Substitutions in a minibinder against VPS25

The target is ESCRT-II complex subunit VPS25 from Dothideomycetes.

Target sequence: MESPLPAPTTCLTPQPTPLPTAQPPPSQSPTFTFPSHFSFPPFFTLQPNLTTLSRQLALWSTLIQTYTASQHIFRLSLSDAPSSPLFHNPSIARRLDLLSIRRVFDYMTSAEGDRRAEWVLPGSVSSRKKVEASAIPNEQKNQVVVWWRRPEEWADAIYGWVDGTGQRGSVLTVYELRESEEVKGQEWVGMDEELFRRCLEVLVKREKAQVFGEVEGAGVKFF

Starting binder sequence: MSELEKELKKVFEEYLELFEEFADAVKKNPLEMVQADINLVKKKTGNDELAEEMYEEMKKVVEKYPGDIDKVIEELRKIVDRYVKKFS

Co-folded model of the target and the binder:
Amino acid sequence: MESPLPAPTTCLTPQPTPLPTAQPPPSQSPTFTFPSHFSFPPFFTLQPNLTTLSRQLALWSTLIQTYTASQHIFRLSLSDAPSSPLFHNPSIARRLDLLSIRRVFDYMTSAEGDRRAEWVLPGSVSSRKKVEASAIPNEQKNQVVVWWRRPEEWADAIYGWVDGTGQRGSVLTVYELRESEEVKGQEWVGMDEELFRRCLEVLVKREKAQVFGEVEGAGVKFF
Amino acid sequence: MSELEKELKKVFEEYLELFEEFADAVKKNPLEMVQADINLVKKKTGNDELAEEMYEEMKKVVEKYPGDIDKVIEELRKIVDRYVKKFS
């Protein structure tokens, strides 16, 4: 049986997504469409004019954030990144090369880029270290965390779910918060334990949660 | 205004803003930029003949005012205003 060709679930549909309705499907991401500048050939060559470059980097940052949100991606490997659908538009024969991709992420890790990304250094599973992008050799810039929602916003979302489901005062495991049937459909599902625990640390600092244990099966109590 | 007309107007307005923001790059190869925009219009409308007619008018503007991006944008906006209604 021939399946109908492609449902609007592909990110190619140009229909803008308004605010989520009361009944979006249990989809974890909104419908994504590439912006018009993705079809604009100069967008794929970092511009020498600094005013234009600044705008261009901001446009790339927004695109990366909306794309990764739509795909539920929290970490990107830059292996073959220039060939990925995020950085390559074959219909105009344009792609962002690896050095340019690293430059865009350098921007995103900076204050000017609103700290929407963090480099993951070799030999470390954590991106928590505050290391200037300029101090990192390019050959070590191969994986990045993308914060399309800040850890503080993730903390708010997690706490809001716990409070809204009446589970304050109960002990839940990190596993349950990340993978249980009760959280299916929440936007943080798919976030790895290290990043998730980092979001929980925000709540701990706010005195809204306490974490017990250090590894799999760690418990969390919310206040 | 029809839904297609609204969408086309938005696409063209965004594209003309890119011409301003990337003026130095546009000056180097303005016909490639116009062709890319028209290809997007073909995809959205399915009316290749009208889109090519629009392209030819835009091409004449680009060729008439080489290096004068402000004038090109001004004239392209006039073409957009005429053609958006024709697709609806």

Nothing here is measured in a laboratory; all structures and binding outcomes are a model's predictions.

Round 1. Problem: Y15I replaces a binder tyrosine in helix 1 that rests against target F40. True or false: the variant is predicted to bind less tightly than the starting design. Solution: False; predicted binding is tighter, and Y15I becomes the baseline, the design that further substitutions build on. I15 has no lasting target contact, so the contacts leave the gain unexplained.

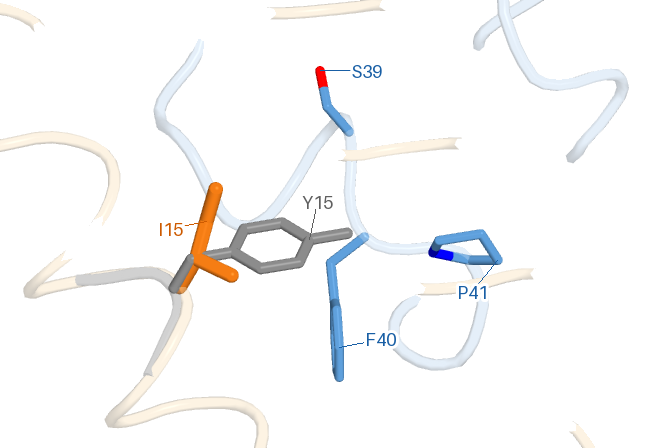
Y15I near target S39, F40 and P41, with the old side chain gray, the new one orange and target residues blue. Each close-up shows one of several predicted models, with close polar atoms joined by dashes; the discussion ignores those that don't recur across predictions.

Round 2. Problem: Binder F22, in helix 1, touches target F40, P42, Q47, T52 and Q56. Tell me whether F22V affects binding. Solution: It seems to: predicted binding weakens sharply, and the baseline stays. The model cannot place the binder reliably, perhaps because valine is too short to cover the ring's surface.

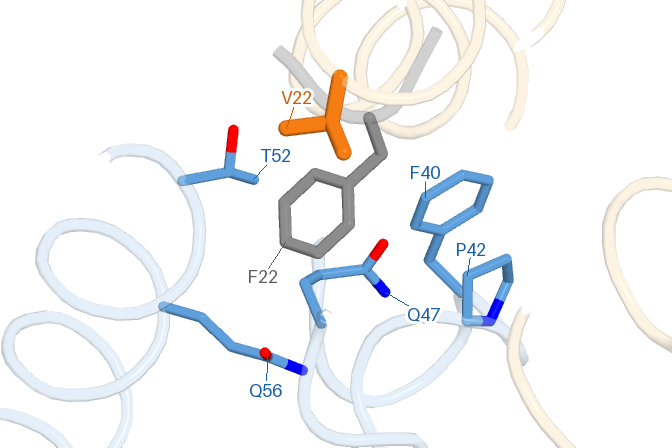
F22V with target F40, P42, Q47, T52 and Q56.

Round 3. Problem: Binder A25, in helix 1, lies against target P42. Does the A25W variant bind less well than the baseline? Solution: Yes, far less well in the prediction, so A25 stays. No dependable bound arrangement emerges; tryptophan probably overfills a space that suits a methyl group.

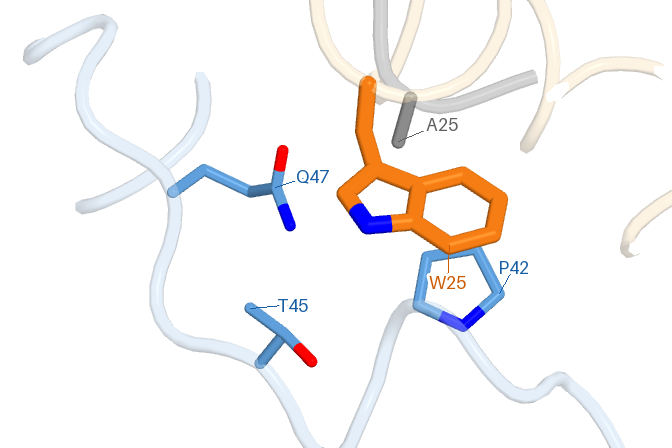
A25W with target P42, T45 and Q47.

Round 4. Problem: Binder A25 touches target P42, while binder E32, in helix 2, meets target P41 and forms a salt bridge with target R94. Do A25Q and E32R together weaken or strengthen binding? Solution: They greatly weaken predicted binding and are dropped. The binder's placement becomes uncertain. Glutamine may crowd P42 and arginine may repel R94, but their effects cannot be separated.

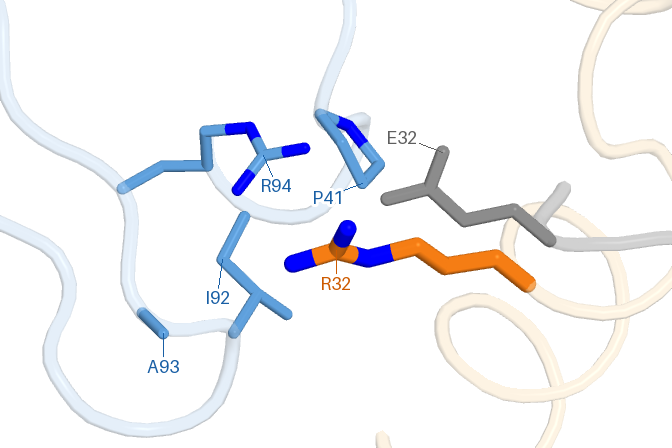
E32R with target P41, I92, A93 and R94.

Round 5. Problem: Assume F19L is introduced in binder helix 1, where the phenylalanine leans on target F40. Is binding predicted to drop? Solution: Yes, it is predicted to drop, and F19 stays. L19 still touches F40, but its branched shape may fit less well than a flat ring.

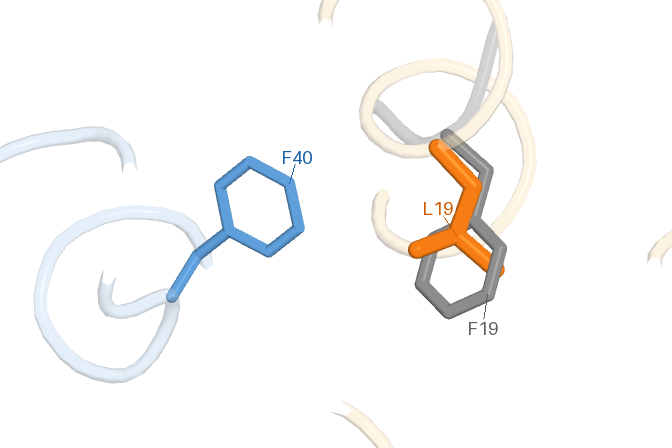
F19L beside target F40.

Round 6. Problem: Binder M33, in helix 2, covers target F40, P41 and P42. True or false: the M33E variant is predicted to bind less tightly than the baseline. Solution: True, predicted binding is much weaker, and the substitution is discarded. E33 reaches only F40. A charged carboxylate is probably costly to bury against this nonpolar patch.

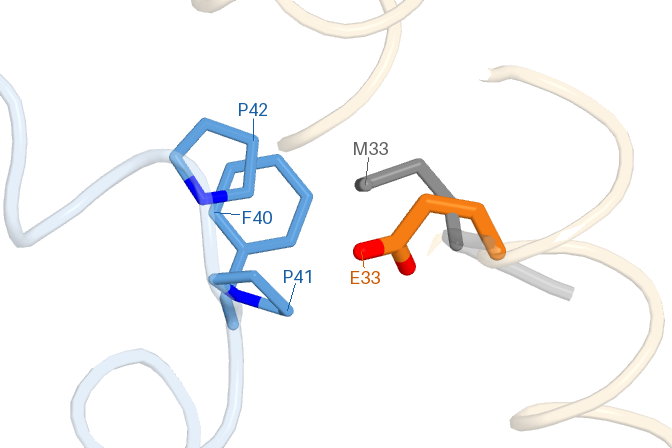
M33E with target F40, P41 and P42.

Round 7. Problem: Binder L76, in helix 4, makes no consistent contact with the target. Tell me whether L76H affects binding. Solution: It seems to: modelled binding weakens greatly, so L76 stays. H76 also lacks a stable contact, yet the binder docks differently. The more polar histidine may disturb packing among the binder's own helices.

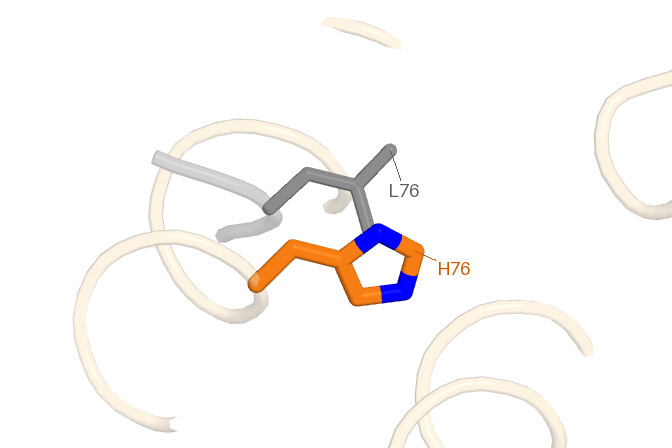
L76H, with the old binder laid onto the new pose and no target residue near enough to draw.

Round 8. Problem: Binder E14, in helix 1, touches and hydrogen-bonds to target S36; binder E32 meets target P41 and pairs with target R94. Does the variant with E14Q and E32Q bind less well than the baseline? Solution: Yes, much less well by prediction, and both glutamates stay. Q14 keeps its S36 interactions, whereas Q32 loses P41 and only grazes R94. The lost salt bridge is a plausible cause, though neither substitution is tested alone.

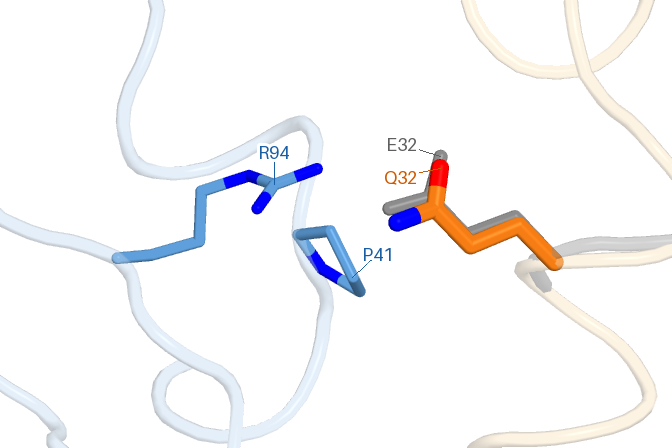
E32Q with target P41 and R94.

Round 9. Problem: Binder Y55, in helix 3, has no regular partner on the target. Does Y55F weaken or strengthen binding? Solution: Neither; computed binding is about steady, and the baseline keeps Y55. F55 gains no partner either, and the missing hydroxyl appears to matter little.

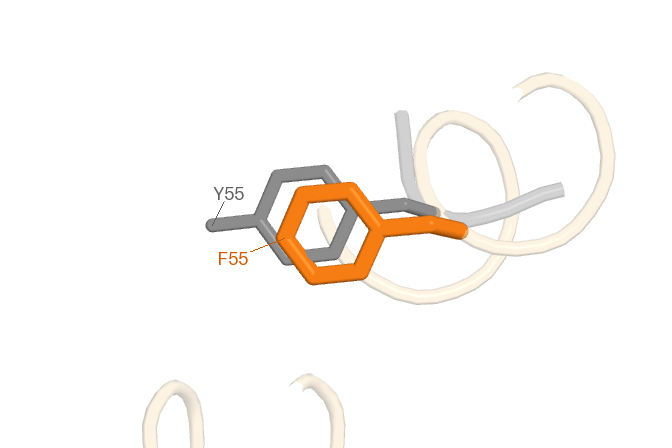
Y55F, with no target residue close enough to show.

Round 10. Problem: Assume M33V shortens the binder side chain lying across target F40, P41 and P42. Is binding predicted to drop? Solution: No, it is predicted to rise, and M33V joins Y15I in the baseline. V33 touches F40 and P42 but not P41. Valine keeps the site nonpolar and may have less flexibility to lose on binding.

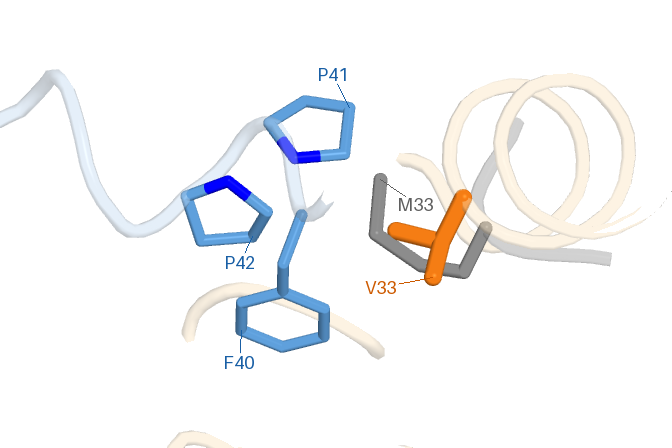
M33V with target F40, P41 and P42.

Round 11. Problem: In binder helix 2, V33 sits on target F40 and P42, and binder L40 just brushes target S39. True or false: the variant with V33W and L40T is predicted to bind less tightly than the baseline. Solution: True, with a large predicted loss, so neither is kept. The model finds no convincing complex. Tryptophan may be too bulky here, though the threonine could also contribute.

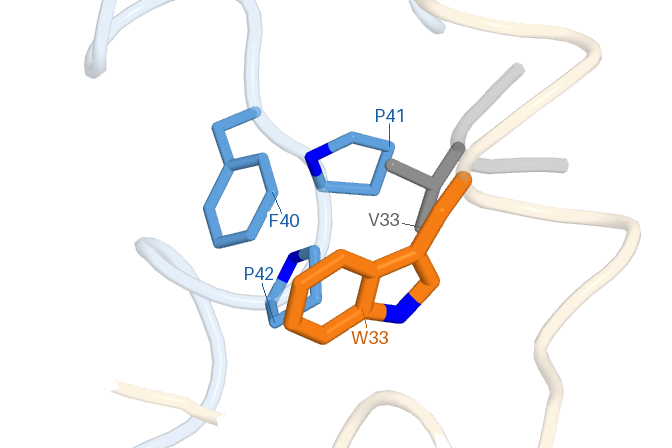
V33W with target F40, P41 and P42.

Round 12. Problem: F22M puts a flexible chain in place of the binder ring contacting target F40, P42, Q47, T52 and Q56. Tell me whether it affects binding. Solution: It seems to: predicted binding falls steeply, and F22 stays. The docking becomes unreliable, suggesting that hydrophobicity alone cannot replace the ring's shape.

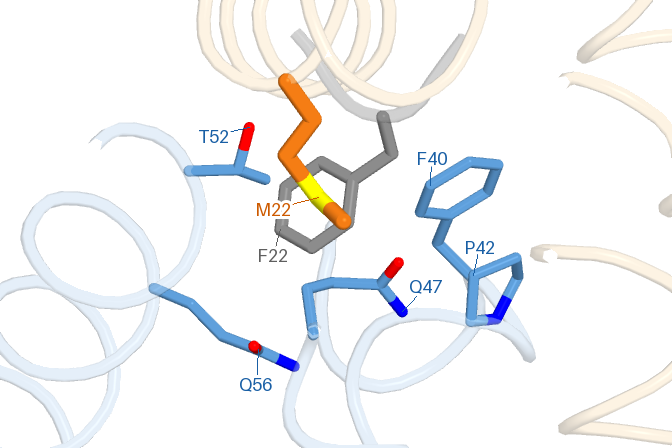
F22M with target F40, P42, Q47, T52 and Q56.

Round 13. Problem: Binder F19 rests on target F40. Does the F19M variant bind less well than the baseline? Solution: No, it is predicted to bind about as well, and the baseline is unchanged. M19 only skims F40. Methionine may adapt to the local nonpolar packing better than leucine, although leucine's result comes from an earlier baseline.

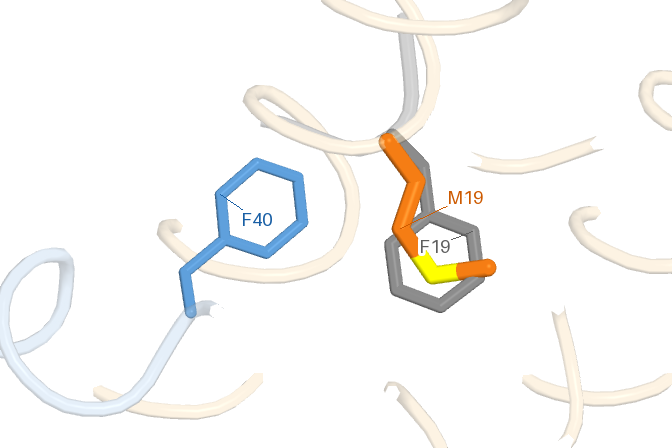
F19M beside target F40.

Round 14. Problem: Binder F22 meets target F40, P42, Q47, T52 and Q56, while binder A36, in helix 2, touches target P41. Do F22E and A36E together weaken or strengthen binding? Solution: They weaken modelled binding severely and are set aside. No trustworthy placement results. Both bring charge to nonpolar target residues, so either or both could be responsible.

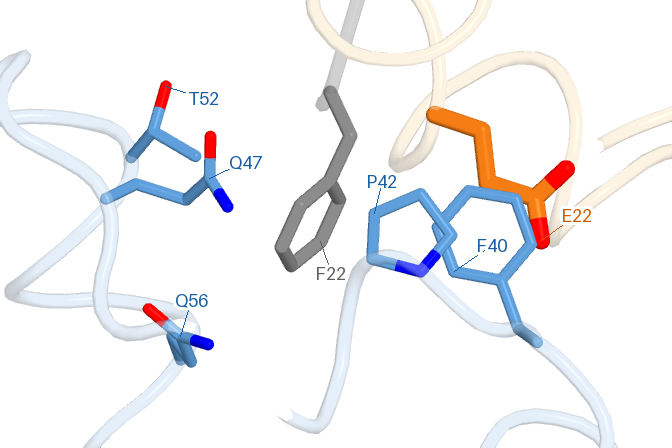
F22E, with the variant laid onto the earlier design's pose, beside target F40, P42, Q47, T52 and Q56.

Round 15. Problem: Assume F19Q puts an amide where the binder's ring touches target F40. Is binding predicted to drop? Solution: Yes, it is predicted to drop a long way, so F19 remains. Q19 hardly reaches F40, and the binder shifts on the target. Since leucine and methionine cost less, this position probably needs nonpolar character.

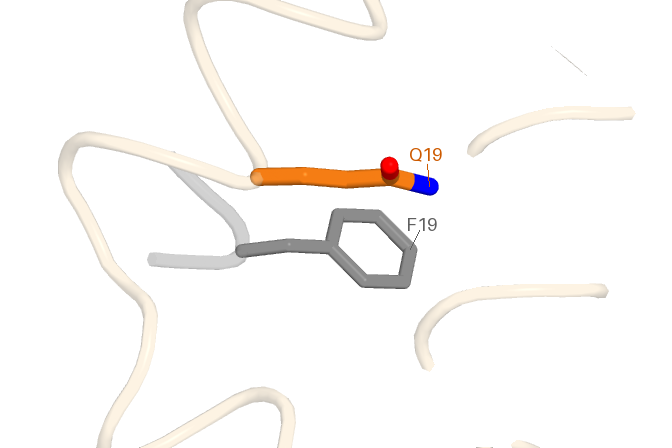
F19Q, with the old binder laid onto the new pose and no target residue within drawing range.

Round 16. Problem: Binder D37 and K44, both in helix 2, have no persistent target contacts. True or false: the variant with D37L and K44I is predicted to bind less tightly than the baseline. Solution: False; it is predicted to bind more tightly, and both enter the baseline. Neither new residue holds a target contact, but binder I15 now rests against target S36. The pair may subtly adjust how the helices sit together; neither can be credited alone.

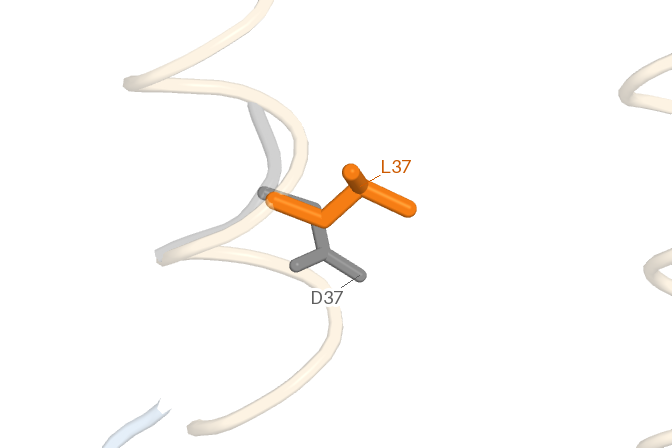
D37L, with no target residue near enough to draw.

Round 17. Problem: F22K places lysine at the binder site facing target F40, P42, Q47, T52 and Q56. Tell me whether it affects binding. Solution: It seems to: computed binding is far weaker, and the baseline holds. The bound position is uncertain, probably because a slender, charged chain is a poor partner for F40 and P42.

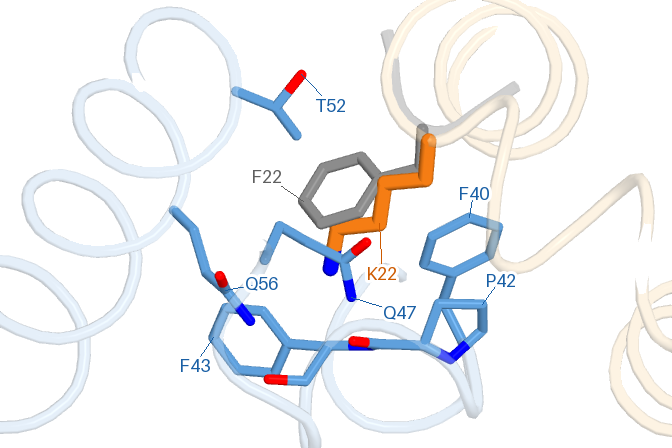
F22K, with the variant laid onto the earlier design's pose, beside target F40, P42, F43, Q47, T52 and Q56.

Round 18. Problem: F22L swaps in leucine where the binder's ring spans target F40, P42, Q47, T52 and Q56. Does this variant bind less well than the baseline? Solution: Yes, it is expected to bind far less well, and F22 is retained. The model settles on no reliable arrangement. Leucine is nonpolar but likely lacks the necessary reach and flat face.

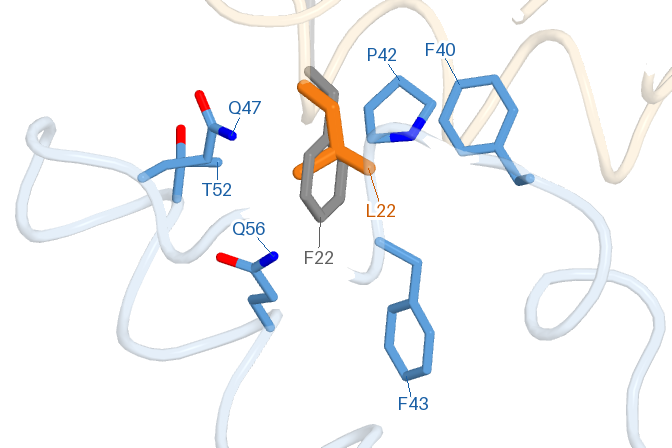
F22L with target F40, P42, F43, Q47, T52 and Q56.

The best design overall is the baseline from round 16, carrying Y15I, M33V, D37L and K44I. It is predicted to bind far better than the starting design, and its interface is modelled with confidence.

Final binder sequence: MSELEKELKKVFEEILELFEEFADAVKKNPLEVVQALINLVKKITGNDELAEEMYEEMKKVVEKYPGDIDKVIEELRKIVDRYVKKFS

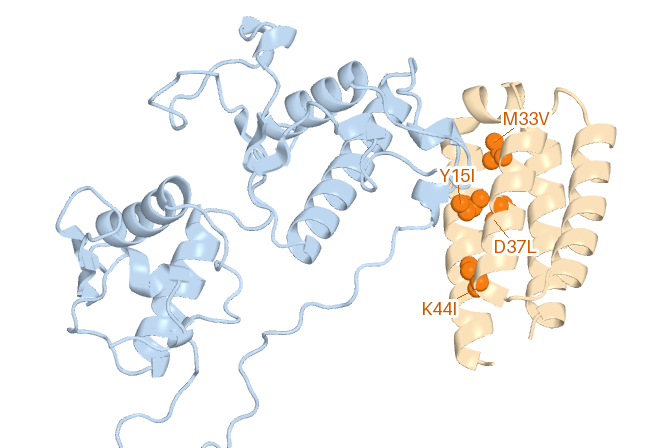
The whole final complex, with the target pale blue, the binder pale orange and side chains that differ from the start as orange spheres.

What does this target want from a binder? The predictions favor a close nonpolar fit around target F40, P41 and P42, supplied by binder L18, F19, F22, A25 and V26 in helix 1 and V33 and A36 in helix 2. Binder position 22 favors phenylalanine over every replacement tried. Position 19 accepts phenylalanine or methionine, position 33 does best with compact valine, and position 25 appears to need a small side chain. Isoleucine is preferred to tyrosine at binder position 15, and binder L37 and I44 help as a pair, apparently indirectly.

Around this patch, the favored design keeps its polar links: binder E14 hydrogen-bonds to target S36, and binder E21 and E32 form salt bridges with target R55 and R94, respectively, though none is tested alone. The predictions argue against neutralizing binder E14 and E32 together, putting charged or polar groups against the nonpolar patch, adding bulk beside target P42, or replacing binder L76 with histidine, even though that position lies outside the interface.